# Substitution by substitution: a nanobody against an HTH cro/C1-type protein

The target is an HTH cro/C1-type domain-containing protein from Levilactobacillus.

Target sequence: MANISFDDFLNDRLNDPQERKLFEEANVKFEVGYQLYQARQKANLSRQQLAQKVGLSANDIGQIERGEEVPLKTLQQVANGLDLKLTWNLESIIS

Starting nanobody, numbered sequentially along the chain: EVQLVESGGGLVQAGGSLRLSCVASGINLDFQVMAWYRQPPGNERDWVATIMGGFPLYADSVKGRFTVSRDNAKNTLYLQMNSLEPEDTATYYCWDYQSKIWGQGTLVTVSS

Modelled complex:
């Protein structure tokens, strides 16, 4: 049974430019959430412990780690609680 | 060890509904990009739906009829299939893009 790469999925199955754009935007949040999850694990903190430290709920931490929509200010609060600096770059998507 | 086990398939009349389940073990679905694929008899495996975080995507052929979701407490991925058509007949598989593990499949047969 052949494996399906994520790149092949995007190239072969997402033909609507708007839907592909929305999916790629969601992927950015998913990657950030995963990085915050990894940082929390390295700090030996539970979701509840991190939430207490930054003034959020454990559910809020879960939503962020799953890549769900949250305000940028909230991401910054969580990153600060993990002693991380949140930065980003804007790159052109036009070749 | 990562395992994905599908269930919920069966025989249903056109216009009917089924809900498929994919129970994961060895991974936490919170951090996986998950998908449903299907293989109609005598045809190649075809994409049905993908869910990443809270963001679902659907093939045009199933939009408005199928809903992908998950219950993270049960580590389970769902596919709710409504308004089934004979063309939906296939073996349905769940797929994890990161662990690169397929489930063993569950057969859905839609009769006219």
């Amino acid at each position: 049974m052949a494996n399906i790469s994520f790149d092949d999925f995007l190239n072969d199955r997402l033909n609507d430019p708007q839907e592909r754009k929305l999916f790629e935007e969601a992927n950015v949040k998913f990657e950030v959430g995963y990085q915050l999850y990894q940082a929390r694990q390295k700090a030996n903190l539970s979701r509840q412990q991190l939430a207490q430290k930054v003034g959020l709920s454990a559910n809020d931490i879960g939503q962020i780690e799953r890549g769900e929509e949250v305000p940028l200010k909230t991401l910054q609060q969580v990153a600060n609680g993990l002693d991380l600096k949140l930065t980003w770059n804007l790159e052109s998507i036009i070749s | 060890e990562v395992q994905l086990v599908e269930s919920g398939g069966g025989l249903v009349q056109a216009g009917g509904s089924l809900r498929l389940s994919c129970v994961a073990s060895g991974i936490n679905l919170d951090f996986q990009v998950m998908a449903w694929y299907r293989q109609p008899p005598g045809n190649e495996r075809d994409w049905v739906a993908t869910i990443m975080g809270g963001f679902p995507l659907y093939a045009d052929s199933v939009k408005g009829r199928f809903t992908v979701s998950r219950d993270n407490a049960k580590n389970t991925l769902y596919l709710q299939m409504n308004s089934l058509e004979p063309e939906d007949t296939a073996t349905y598989y769940c797929w994890d893009y990161q662990s690169k593990i397929w489930g063993q499949g569950t057969l859905v047969t839609v009769s006219s």

Every structure here, and every verdict on whether binding rises, falls or holds, is computed rather than measured.

## 1. D30E/F55W

The binder's D30, in CDR1, forms a salt bridge with target R47 and rests against R66, while its F55, in CDR2, covers target L22, F23 and A26. Does D30E/F55W cost us any binding?

Yes, predicted binding drops, and the starting design remains the incumbent. The variant cannot be placed reliably on the target. Both side chains grow, so crowding is plausible, but either could be responsible.

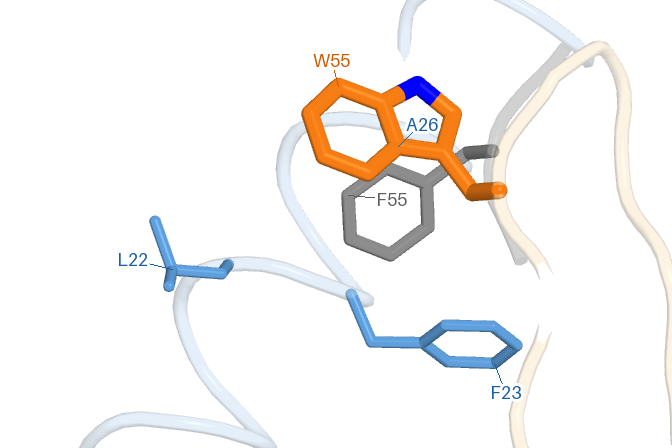
F55W beside target L22, F23 and A26, with the old side chain in gray, the new one in orange and the target's residues in blue. In every panel, a dashed line is a polar contact in that particular model; the text follows the consensus of the predictions, so the two can differ.

## 2. T50I/Y58E

In CDR2, T50 touches target F9, and Y58 has no lasting contact. Could T50I/Y58E boost the binder's affinity?

No, it is predicted to reduce it sharply, and no dependable complex emerges. Isoleucine may be too bulky beside F9, or glutamate may unsettle the loop, but this pair cannot separate the two.

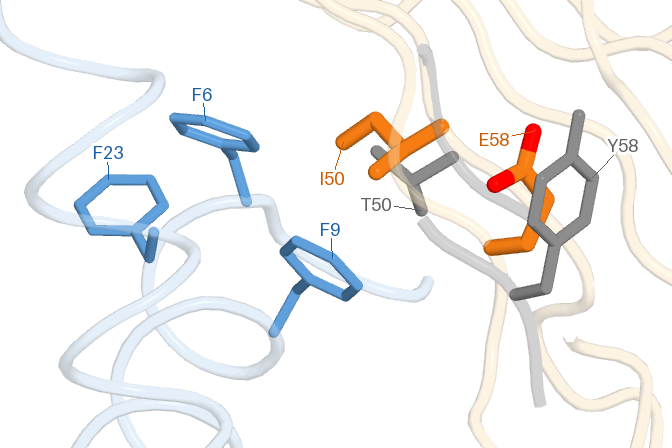
T50I/Y58E with target F6, F9 and F23.

## 3. L57V/Y97F

CDR2's L57 meets target L14, E19 and F23, and CDR3's Y97 lies along target I4, S5, F6 and F9. Were the binder to carry L57V/Y97F, how would it fare?

Its predicted binding is on par with the incumbent's, so neither substitution is kept. Both new residues retain the same partners, suggesting that hydrophobic packing matters more here than the tyrosine hydroxyl.

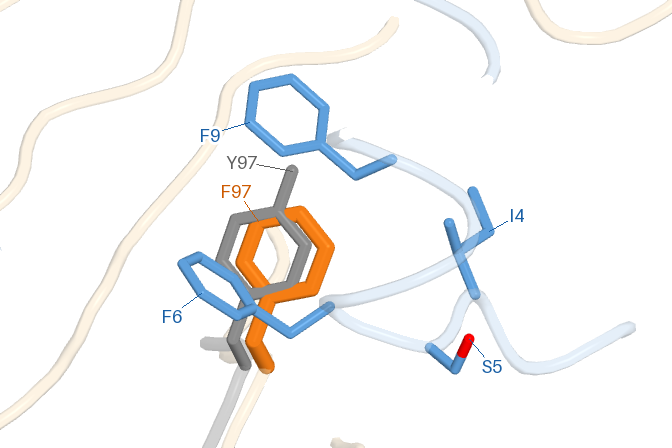
Y97F among target I4, S5, F6 and F9.

## 4. D30T/G53A

The binder's D30 sits against target R47 and R66, while G53 in CDR2 only grazes target F30 and R66. Is there a price for D30T/G53A?

Yes, a large loss of predicted binding, with no trustworthy placement. Threonine lacks the charge for the R47 salt bridge, and alanine may restrict a turn that needs glycine's flexibility. Either or both could matter.

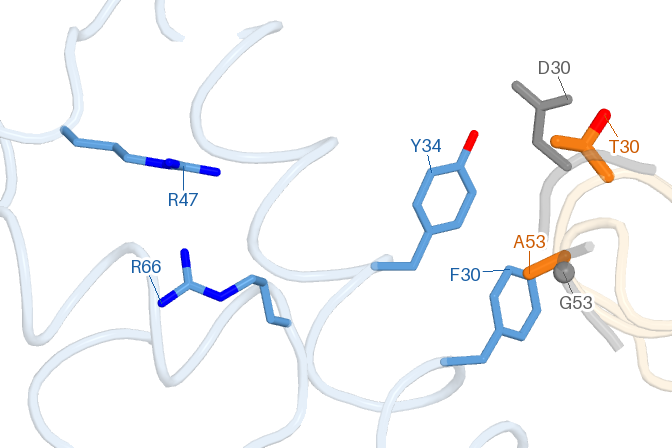
D30T/G53A with target F30, Y34, R47 and R66.

## 5. F31A/Y97F

CDR1's F31 leans on target Y34, Y37 and E65, and the binder's Y97 lies over target I4, S5, F6 and F9. Could F31A/Y97F strengthen binding?

Yes, predicted binding improves, and this variant becomes the incumbent. A31 keeps target Y37 and E65 but leaves Y34, while F97 keeps all of the tyrosine's partners. The binder's N28 now settles against target Y37, hydrogen bonds to it through the backbone, and also bonds to target R40. Meanwhile, binder W95 loses its hydrogen bond to the backbone of target I4.

Removing a bulky ring may let CDR1 sit closer, although neither substitution is tested alone.

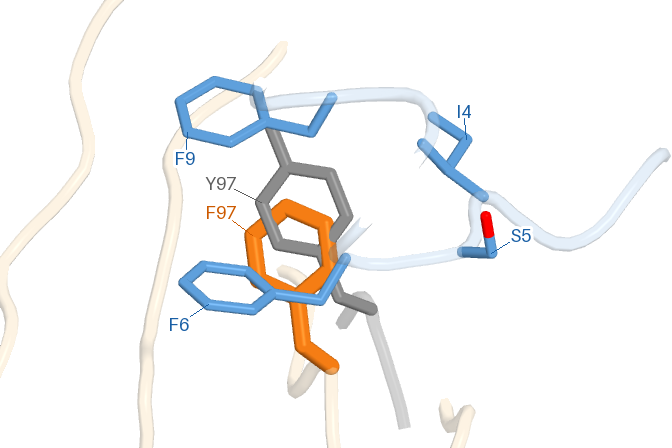
Y97F beside target I4, S5, F6 and F9.

## 6. Q32R/M52L

In the new incumbent, CDR1's Q32 hydrogen bonds to target Y37, and CDR2's M52 reaches across target F23, A26, N27 and F30. How would a binder carrying Q32R/M52L compare?

It is predicted to bind far worse, and its position on the target is uncertain. Arginine may be too long or too charged for this aromatic surface, and branched leucine may not fit where flexible methionine does.

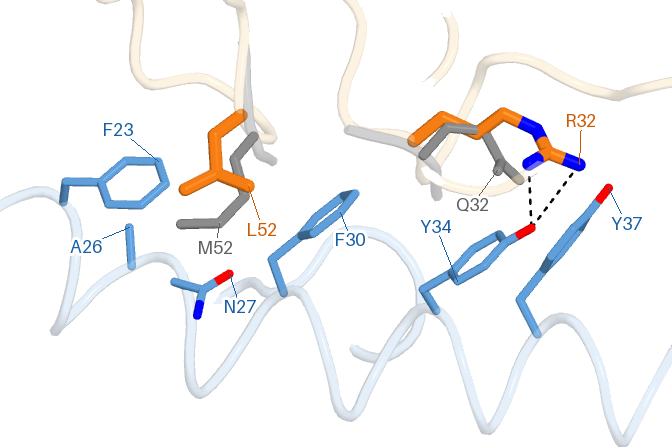
Q32R/M52L with target F23, A26, N27, F30, Y34 and Y37.

## 7. Q32H

The binder's Q32 offers a hydrogen bond to target Y37. Does Q32H cost anything?

No, it gains predicted binding and joins the incumbent. H32 preserves the hydrogen bond and also presses against the tyrosine. Histidine's compact, polar ring probably suits this site because it can do both jobs at once.

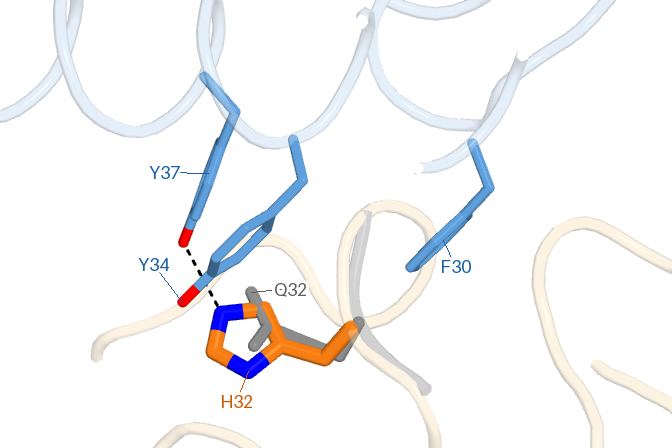
Q32H near target F30, Y34 and Y37.

## 8. H32W

The binder's H32 both touches and hydrogen bonds to target Y37. Could H32W raise affinity?

No, computed binding falls steeply. W32 leaves Y37 for target F6, F30 and Y34. Binder M52 picks up target F6 and binder Q98 picks up target Y37, but N28 loses its hold on target Y37 and R40. The larger ring seems to displace CDR1, and the added packing apparently cannot repay the lost hydrogen bonds.

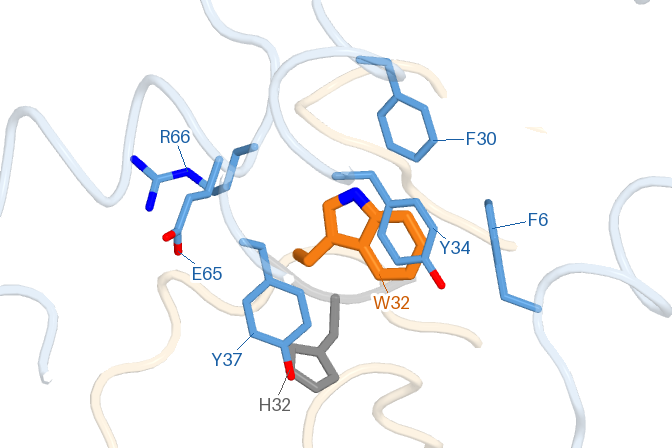
H32W with target F6, F30, Y34, Y37, E65 and R66.

## 9. D30E

The binder's D30 now forms salt bridges with both R47 and R66 of the target. Were it to carry D30E alone, how would the binder fare?

Worse than the incumbent, by prediction. E30 keeps both salt bridges and lies against both arginines, so the contacts do not explain the loss. The longer side chain may be harder to hold in place.

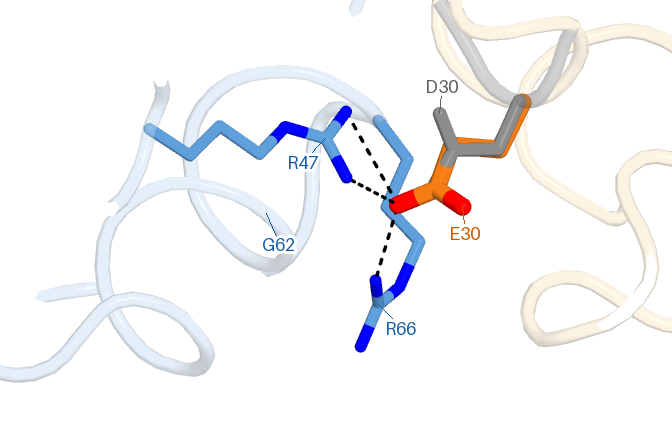
D30E beside target R47, G62 and R66.

## 10. D30E/F55R

The binder's D30 pairs with those same arginines, and its F55 covers target L22, F23 and A26. Does D30E/F55R sacrifice any binding?

Yes, the predicted loss is large, and the complex cannot be modelled with confidence. Since D30E alone does less harm to the same incumbent, F55R probably adds to the damage by putting a charge on a hydrophobic patch.

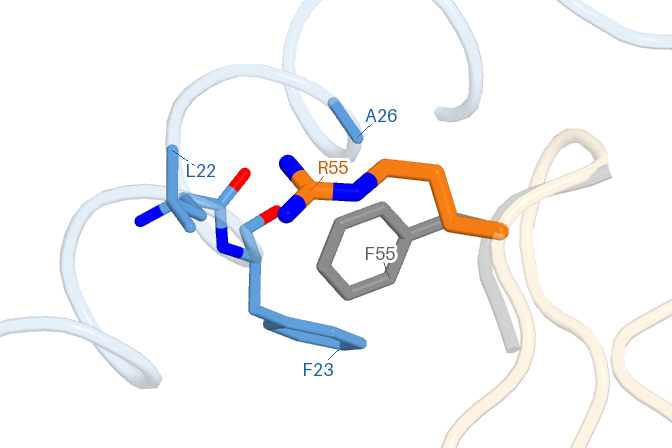
F55R, with the variant laid onto the earlier design's pose, near target L22, F23 and A26.

## 11. I27F/K100R

CDR1's I27 only brushes target Y37, and CDR3's K100 just reaches target N3. Could I27F/K100R tighten binding?

No, predicted binding stays level, and the incumbent stands. Both new side chains remain on the fringe, which may be why they matter little. Binder A31 loses contact with target E65, and binder H32 loses its hydrogen bond to target Y37, without an evident net penalty.

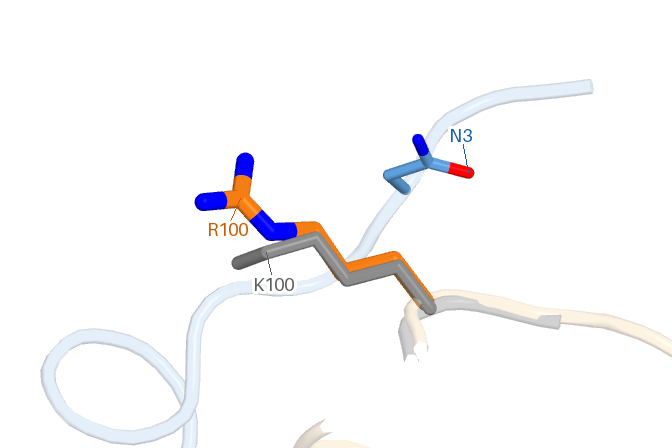
K100R near target N3.

## 12. Q98I

Q98 in CDR3 rests on target Y34. How would the binder do with Q98I?

It is expected to bind about as well as the incumbent, which stays. I98 rests on the same tyrosine, so this contact does not appear to depend on glutamine's amide.

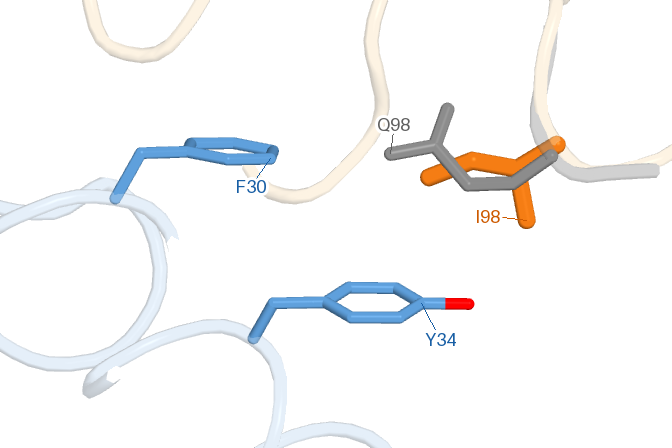
Q98I with target F30 and Y34.

## 13. F55Y

The binder's F55 lies on the target helix bearing L22, F23 and A26. Does F55Y cost us anything?

No, modelled binding holds, though the substitution is not adopted. Y55 touches the same residues, suggesting that the ring does the work and the hydroxyl is simply tolerated.

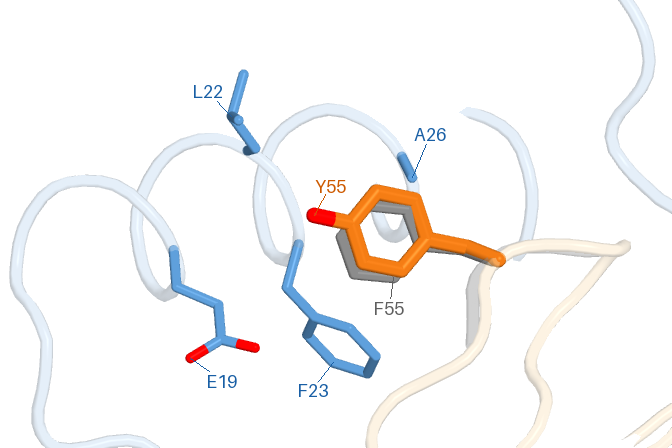
F55Y beside target E19, L22, F23 and A26.

## 14. V33I/P56T

CDR1's V33 nestles against target F6 and F30, while CDR2's P56 makes no consistent contact. Could V33I/P56T boost affinity?

Yes, it is predicted to, and both substitutions enter the incumbent. I33 meets the same phenylalanines, T56 still has no regular partner, and binder F55 loses touch with target A26. Isoleucine may fill the hydrophobic space better, or replacing proline may relax CDR2, so the credit stays with the pair.

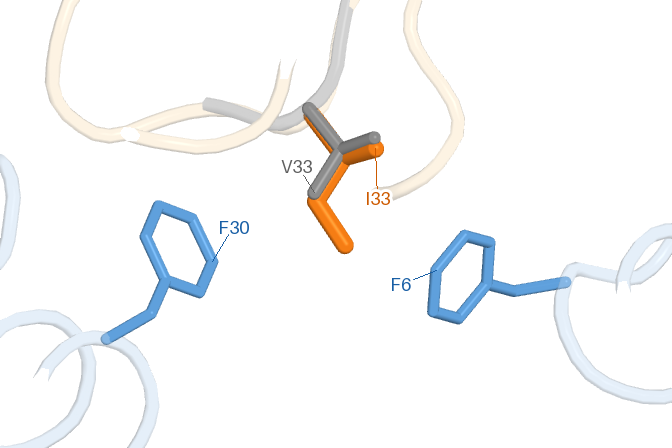
V33I against target F6 and F30.

## 15. L57G

The binder's L57 now sits among target F9, R13, L14 and E19. Were the binder to carry L57G, how would it compare?

Its predicted binding is far weaker, with no reliable docking arrangement. Removing the side chain probably leaves a cavity and loosens the backbone. Valine, tolerated in variant 3, still supplies hydrophobic bulk.

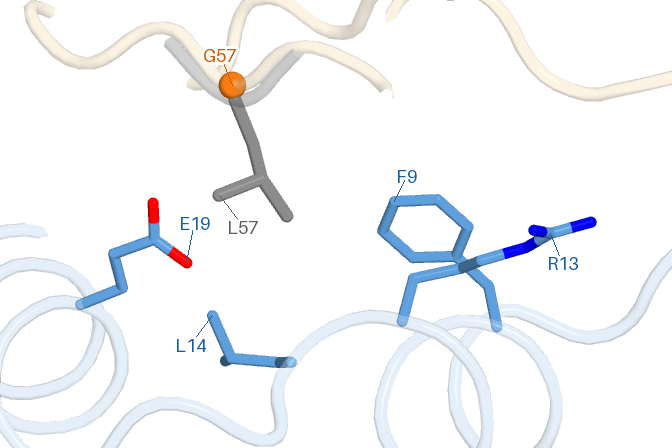
L57G, with the variant laid onto the earlier design's pose, among target F9, R13, L14 and E19.

## 16. N28D

CDR1's N28 touches target Y37 and R47, and hydrogen bonds to R40 and, through its backbone, to Y37. Is any binding lost with N28D?

No, computed binding holds, and the incumbent keeps N28. D28 retains the packing and the backbone bond and makes a salt bridge with target R40, but it also lies near the target's negatively charged E65. Attraction and repulsion may roughly cancel.

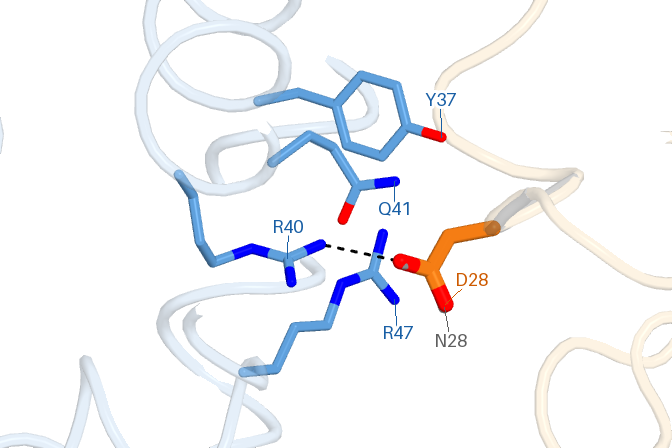
N28D with target Y37, R40, Q41 and R47.

## 17. G53A

The binder's G53 skims target F30 and R66. Could G53A on its own improve binding?

No, it lowers predicted binding. A53 keeps only a faint contact with R66, which explains little. The loop may need a backbone shape that glycine adopts more easily, or it may lack room for a methyl group.

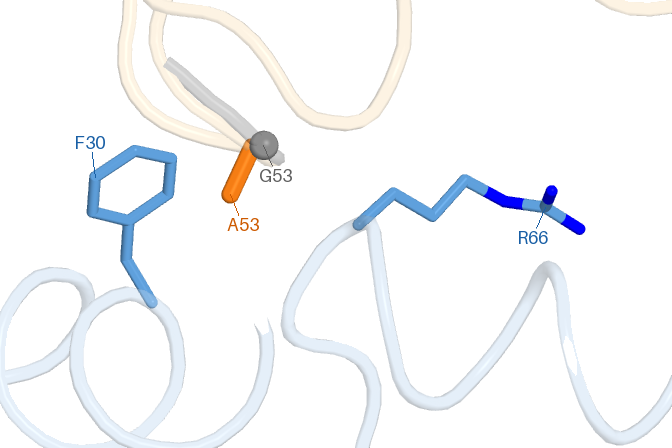
G53A near target F30 and R66.

## 18. G53F/F97D

The binder's G53 lies at the edge of target F30 and R66, while its F97 covers target I4, S5, F6 and F9. How would G53F/F97D fare against the incumbent?

Far worse, according to the prediction, which finds no convincing bound arrangement. A large ring goes where even alanine is unfavorable, and a charge replaces a ring in a largely hydrophobic site. Both are plausible causes.

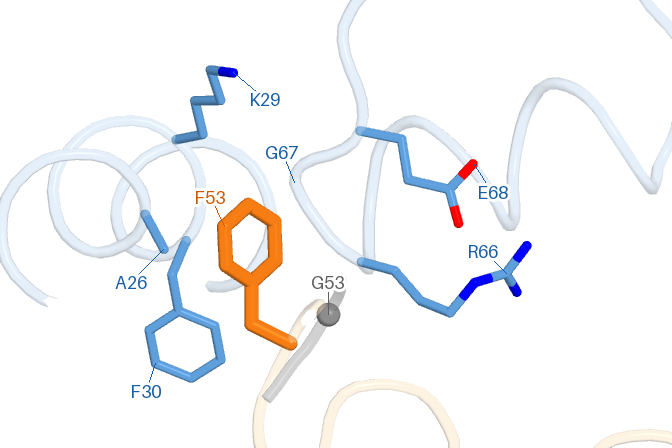
G53F with target A26, K29, F30, R66, G67 and E68.

## What this target wants from a binder

The best design is variant 14, which carries F31A/Q32H/V33I/P56T/Y97F. It is predicted to bind far better than the starting nanobody, and its interface is modelled with confidence.

Final sequence: EVQLVESGGGLVQAGGSLRLSCVASGINLDAHIMAWYRQPPGNERDWVATIMGGFTLYADSVKGRFTVSRDNAKNTLYLQMNSLEPEDTATYYCWDFQSKIWGQGTLVTVSS

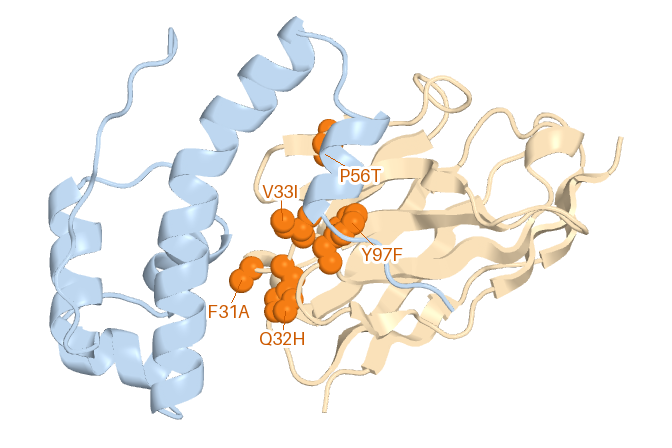
The whole final complex, with the target in pale blue, the binder in pale orange and side chains that differ from the start as orange spheres.

The predictions favor hydrophobic cover for the target's I4, F6, F9, L22, F23 and F30. The binder supplies it with I33, M52, a phenylalanine or tyrosine at 55 and 97, and an aliphatic side chain at 57. Binder W47, W95 and W102 extend that cover toward the target's N-terminus, while framework D46 and K63 form salt bridges with target R13 and E19, though none of these five is varied.

Around the target's Y37, R40, R47 and R66, the predictions favor compact CDR1 residues: asparagine or aspartate at 28, aspartate at 30 and histidine at 32. Alanine at 31 fits this picture, although, like I33, it arrives as part of a pair. Binder positions 27, 98 and 100 appear tolerant of the substitutions tried.

The predictions argue against lengthening the binder's D30, putting tryptophan at 32, giving G53 a side chain or stripping the one from L57. With less certainty, because the evidence comes from paired substitutions, they also disfavor a charge at 55 or 97, where the target offers a hydrophobic surface.